Side-chain replacements in a minibinder against ribosome-recycling factor

The target, ribosome-recycling factor from Bacteroidota: MIRLFLPPLTEERRKELVKKCQGEGEHSKIAIRNIRRDAIEHIKKLQKNGLSEDAAKDAEADMQQITDKFTAQVEKHLDAKEKEIMSV

The starting minibinder, 90 residues long: SAELILEIAKLFLKINLIILKILAIAAPGAFEARLPEVRRELRKLFRRAREGEDEDEEEVRRRIEEIKKEMREELKKIREEAEREARRRR

This is the structural model for those sequences.
């Protein structure tokens, strides 16, 4: 609510906020990669302990699909936020 | 931002539910060891989301409760499936 009554942002301030937004995006993408990597490592350990190759393959495919979906959602959110900052 | 952190928490939960489902059937001891670790990591993410400066606290709490509800519901399904599989092998 306070933002609705703030003075217009300068061009320099807008660029600063966009850069901060892009940094948040990079941190989120790194977190997503780490989550997927750790999960895939778990699947490989399970294969060594008897999980079938087909079950592991299915689990890895499901994880990749979920990861792709959430990466796209992060990118969409950041694009919307960046456009909101640059409006006006 | 809290919204991005909560999206990461949802991803983390969904990914780890796949692992927990496998463990509940194939290695019940590993399931019981892994579950507290998943809960601990989610608590860290929820704390970070609540510490956000420019977020609606009520909405963040609502989003957190939705994630917790999903976890409870999915864990119930996983345990029921594991019990069915144990009966089939007896």
């Amino acid at each position: 609510m306070i933002r609705l009554f703030l003075p217009p942002l300068t061009e320099e301030r807008r660029k600063e906020l966009v850069k901060k937004c892009q940094g948040e995006g990079e941190h989120s993408k790194i977190a997503i990669r780490n989550i997927r990597r750790d999960a895939i490592e778990h699947i490989k350990k399970l294969q060594k302990n008897g999980l079938s190759e087909d079950a592991a393959k299915d689990a890895e495919a499901d994880m990749q699909q979920i990861t792709d979906k959430f990466t796209a959602q992060v990118e969409k959110h950041l694009d919307a936020k960046e456009k909101e900052i640059m409006s006006v | 931002s809290a919204e991005l952190i909560l999206e990461i928490a949802k991803l983390f939960l969904k990914i780890n539910l796949i692992i927990l489902k496998i463990l509940a059937i194939a290695a019940p001891g590993a399931f019981e060891a892994r579950l507290p670790e998943v809960r601990r990591e989610l608590r860290k993410l929820f704390r970070r989301a609540r510490e956000g400066e420019d977020e609606d606290e009520e909405e963040v709490r609502r989003r957190i409760e939705e994630i917790k509800k999903e976890m409870r519901e999915e864990l119930k399904k996983i345990r029921e499936e594991a019990e069915r599989e144990a009966r089939r092998r007896r």

The site is a largely helical surface of the target, formed by residues from E24 to H77, with G50 and L51 in a loop. Nonpolar side chains such as I32, I35, M63, I66 and F70 lie among polar ones such as E24, H42 and H77. The binder meets this surface mainly with its first helix.

All structures here are models, and the effects on binding are estimates that no experiment has tested. Each mutant carries one replacement in the template, meaning the best design so far, and is compared with it.

What is the predicted binding verdict on L11V?

Prediction: Favorable, with stronger binding. On the binder's first helix, L11 rests against the target's I32, I35, I66 and F70. Valine keeps all of these but I66, while the binder's I8 loses touch with I32. The gain comes despite less contact, which suggests that leucine is bulkier than this nonpolar spot prefers. L11V enters the template.

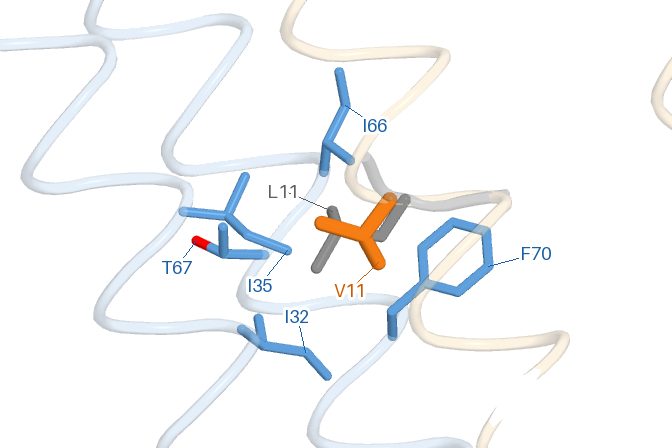
L11V beside the target's I32, I35, I66, T67 and F70, with the old side chain in gray, the new one in orange and target residues in blue. Dashes in these pictures mark polar contacts in a single prediction; the text follows the consensus of the predictions, so the two can differ.

What is the modeled effect of K14E on binding?

Prediction: Negative, and strongly so. K14, about a turn farther along the helix, lies against the target's I66 and F70. With glutamate, the binder has no reliable modeled placement. Lysine's long hydrocarbon stem can cover nonpolar neighbors while holding its charge clear, and the shorter, acidic glutamate may be unable to do the same. The template keeps K14.

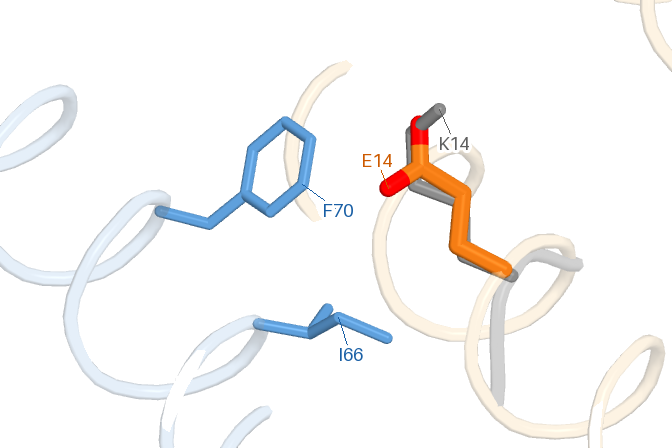
K14E with the target's I66 and F70.

Hypothetically, would A26R make this binder worse or better at binding the target?

Prediction: Better. A26, near the end of the first helix, has no lasting contact with the target. Arginine reaches the target's loop, hydrogen bonding to the backbone of G50 and leaning on L51. Its length and hydrogen-donating tip seem well suited to exposed backbone. Far away, the backbone of the binder's S1 also gains a hydrogen bond to the target's E24. A26R is carried forward.

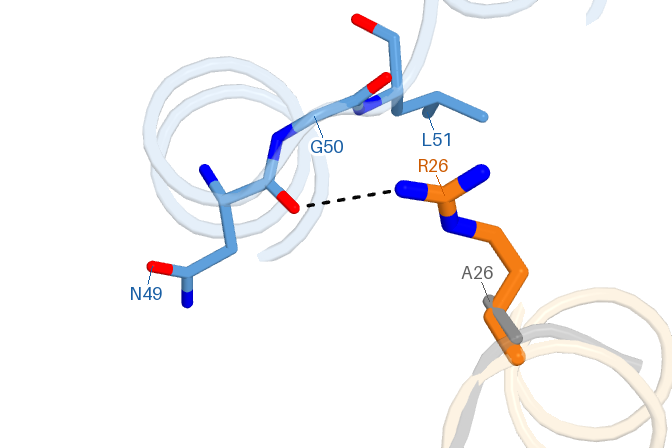
A26R with the target's N49, G50 and L51.

Is S1Y predicted to strengthen or weaken binding?

Prediction: It should weaken it greatly. S1 sits just ahead of the first helix, its backbone hydrogen bonded to the target's E24. The tyrosine mutant cannot be placed on the target with confidence. Tyrosine has the same backbone groups, so that bond alone does not explain the result, though a large ring may be hard to accommodate here. S1 stays.

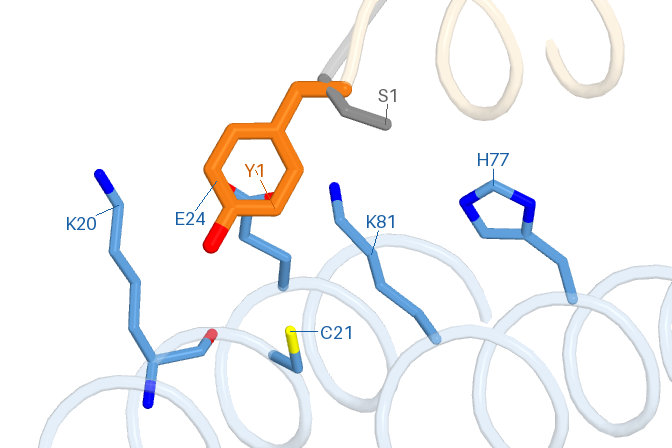
S1Y, with the mutant laid onto the template's pose, near the target's K20, C21, E24, H77 and K81.

What is the expected affinity change for V11A?

Prediction: An increase. V11 touches the target's I32, I35 and F70, and alanine retains I32 and F70. Elsewhere, the binder's E7 now lies against the target's H77 and hydrogen bonds to it, and the binder's I15 meets the target's R36. A plausible reading is that a small side chain lets the whole helix settle more favorably. Alanine also suits a helix better than valine does. The template now has A11.

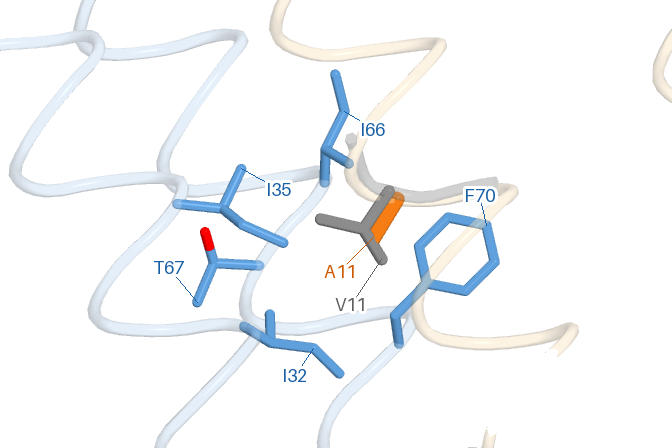
V11A with the target's I32, I35, I66, T67 and F70.

What verdict does the modeling give on binding for A11M?

Prediction: Unfavorable, with weaker binding. Methionine adds the target's I35 and T67 to alanine's I32 and F70, and the binder's I8 regains I32. However, the binder's E7 loses both its hydrogen bond and its contact with H77, and its I15 leaves R36. Even a flexible nonpolar chain appears to buy local contact at the expense of the fit along the helix. A11 is retained.

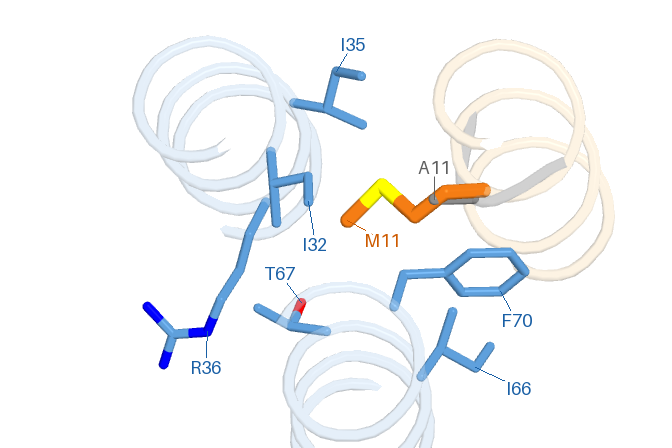
A11M with the target's I32, I35, R36, I66, T67 and F70.

What is the predicted effect of A11K on binding?

Prediction: Negative, by a wide margin. Lysine keeps alanine's contacts with the target's I32 and F70, adds I66 and hydrogen bonds to Q73, while the binder's I8 picks up F70. Yet the binder's L4 parts from the target's V74, and E7 again loses its hold on H77. The new hydrogen bond apparently cannot pay for bulk and charge in a nonpolar spot. The template is unchanged.

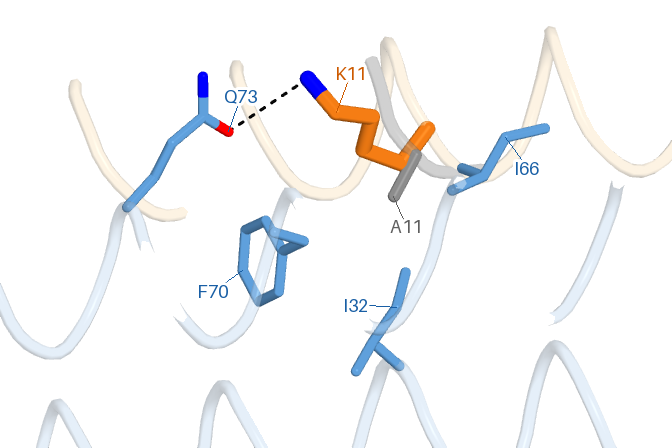
A11K with the target's I32, I66, F70 and Q73.

Would K10I be expected to make the binder worse or better at binding?

Prediction: Neither better nor worse. K10, on the first helix, lies against the target's F70, and isoleucine does likewise. The binder's E7 gains a hydrogen bond to the target's Q73, to no evident benefit. The aromatic ring seems content with hydrocarbon from either side chain, so lysine's charge is probably dispensable here. The template keeps K10.

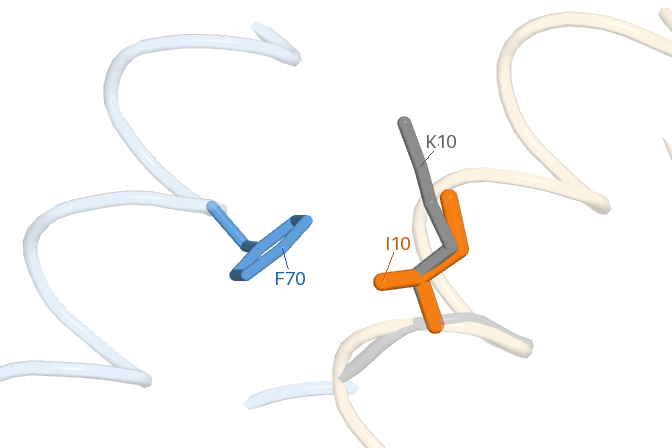
K10I with the target's F70.

Is the I18L mutant predicted to bind more strongly or more weakly?

Prediction: Much more weakly. I18, in the later part of the first helix, fits against the target's A59, D62 and M63. Leucine keeps D62 and M63 but trades A59 for I66. The two side chains match in size and differ in where they branch, so shape is the likely cause, although this modest shift hardly explains so large a loss. I18 remains.

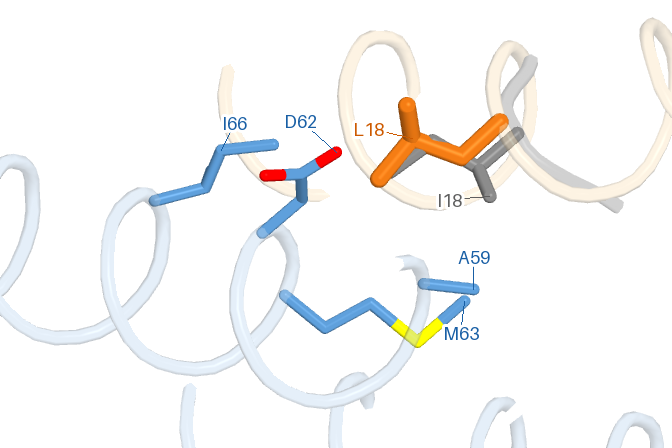
I18L with the target's A59, D62, M63 and I66.

What affinity change is expected from R34Q?

Prediction: A large decrease. R34 reaches from the binder's second helix to lie against the target's H42. Glutamine only grazes that histidine, and the binder's E7 loses a contact with the target's F70. Arginine's length and flat tip may offer the ring a surface that the shorter glutamine cannot. R34 is kept.

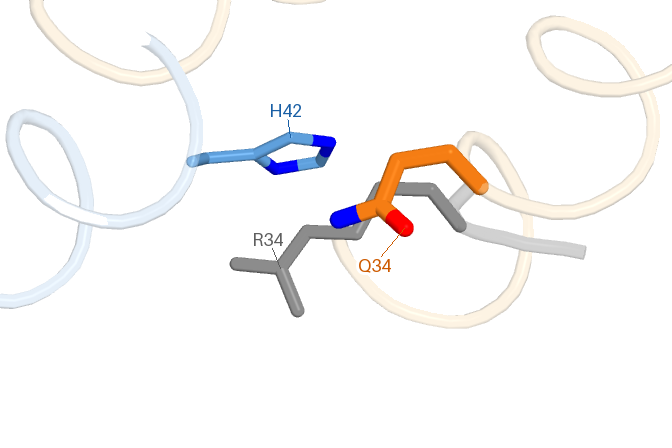
R34Q with the target's H42.

What is the computed binding verdict on A11I?

Prediction: Unfavorable, with far weaker binding. Isoleucine touches the target's I66 and T67 as well as alanine's partners, I32 and F70, and the binder's R34 gains a hydrogen bond to H42. But as with methionine, the binder's E7 lets go of H77 and its I15 of R36. Bulk again seems to disturb the seating of the helix, and a stiff, branched chain may have less freedom to adapt. A11 stays.

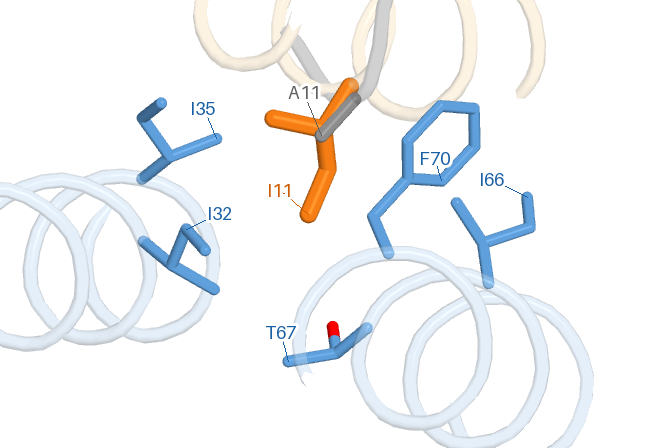
A11I with the target's I32, I35, I66, T67 and F70.

How is A11E predicted to affect binding?

Prediction: Negative, severely so. Where alanine meets the target's I32 and F70, glutamate finds no stable partner, and the binder shifts position. The binder's E3 leaves the target's H77, and its L4 leaves E24 and V74. Burying a carboxylate among nonpolar side chains is costly, which may be why the binder moves. The template keeps alanine.

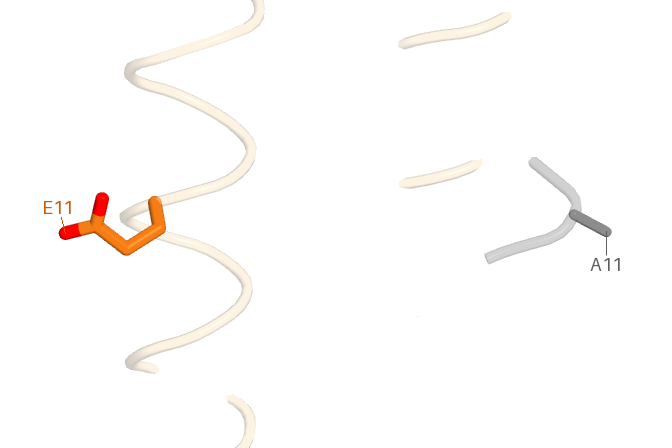
A11E, with the template laid onto the mutant's pose and no target residue near enough to be drawn.

Hypothetically, would E3N leave the binder worse or better at binding?

Prediction: Neither, as binding stays about the same. E3, at the start of the first helix, touches the target's H77, and asparagine preserves that contact. This edge position seems to need neither glutamate's negative charge nor its full length. With nothing gained, E3 remains.

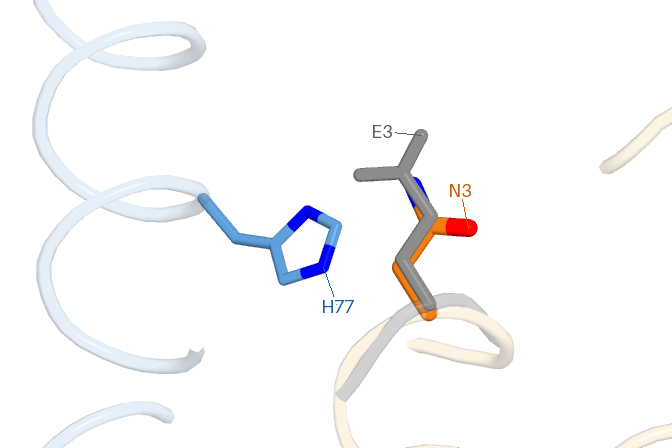
E3N with the target's H77.

Is I22A predicted to strengthen or weaken binding?

Prediction: It should weaken it. I22, toward the end of the first helix, nestles against the target's L46 and L51. Alanine merely brushes L46 and no longer reaches L51. Trimming the side chain, which is favored at position 11, here probably leaves useful nonpolar surface uncovered. The template keeps I22.

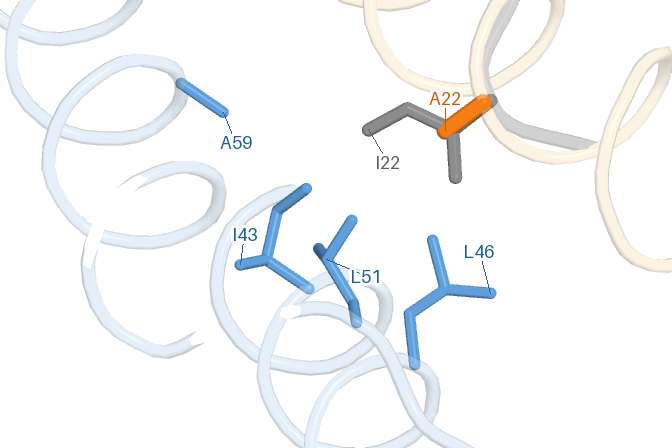
I22A with the target's I43, L46, L51 and A59.

What is the expected affinity change for L4D?

Prediction: A steep decrease. L4, early in the first helix, sits against the target's E24, V74 and H77. Aspartate instead brings a negative charge close to that of E24, and the binder's E7 loses its hydrogen bond to H77. Repulsion and lost nonpolar contact probably both contribute. L4 is retained.

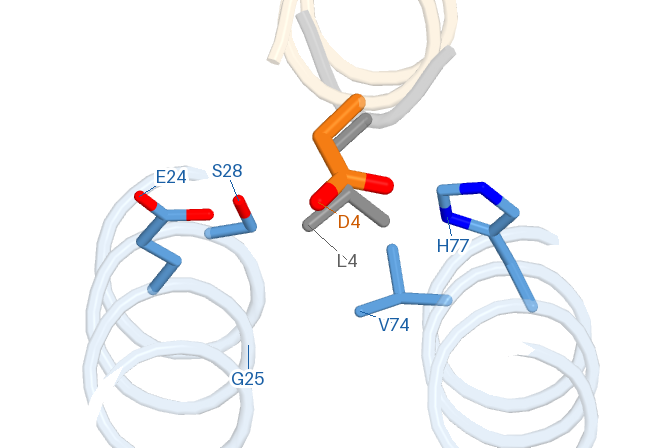
L4D with the target's E24, G25, S28, V74 and H77.

What is the predicted binding verdict on I8K?

Prediction: Unfavorable, with weaker binding. I8, on the first helix, covers the target's small S28 and A31. Lysine keeps A31 and extends to I35, but gives up S28 and finds no partner for its charge. A compact nonpolar side chain seems the better match for this patch. I8 stays.

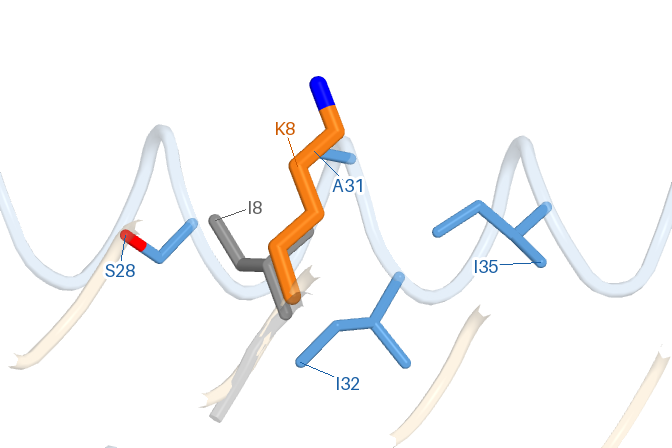
I8K with the target's S28, A31, I32 and I35.

The best design overall is L11A/A26R, reached through L11V, A26R and V11A. It is predicted to bind far better than the starting design, and its interface is modeled with confidence.

Its sequence: SAELILEIAKAFLKINLIILKILAIRAPGAFEARLPEVRRELRKLFRRAREGEDEDEEEVRRRIEEIKKEMREELKKIREEAEREARRRR

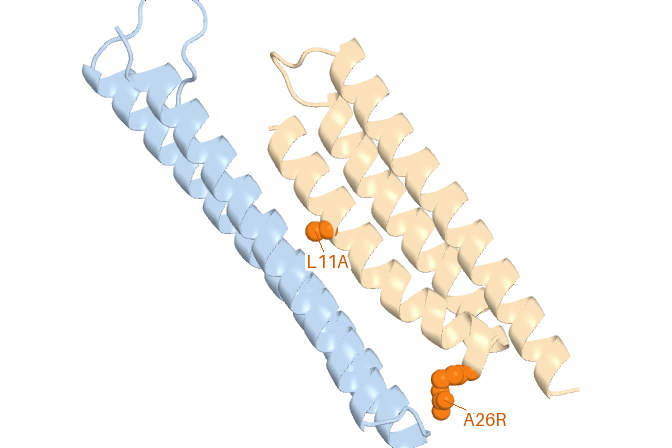
The whole final complex, with the target in pale blue, the binder in pale orange and the side chains that differ from the start as orange spheres.

For this target, the predictions favor a long helix with a mostly nonpolar face and a small residue at binder position 11, opposite the target's I32 and F70. Alanine does best there and valine next, while the larger or charged side chains tried all fall short of alanine. Around it, the favored binder residues are L4 against the target's E24, V74 and H77, I8 over S28 and A31, I18 against A59, D62 and M63, and I22 against L46 and L51. The binder's F12, I15, I19 and L23 complete this face, and its E7 hydrogen bonds to the target's H77, though no mutant tests these positions directly.

Long, basic side chains are favored at three binder positions: K14 across the target's I66 and F70, R34 against H42, and R26 at the loop, where the final model has it hydrogen bonding to the backbone of N49 and G50. Positions 3 and 10 tolerate the replacements tried. The predictions argue against acidic residues at 4, 11 and 14, tyrosine at 1, lysine at 8, leucine at 18, and shortening 22 or 34.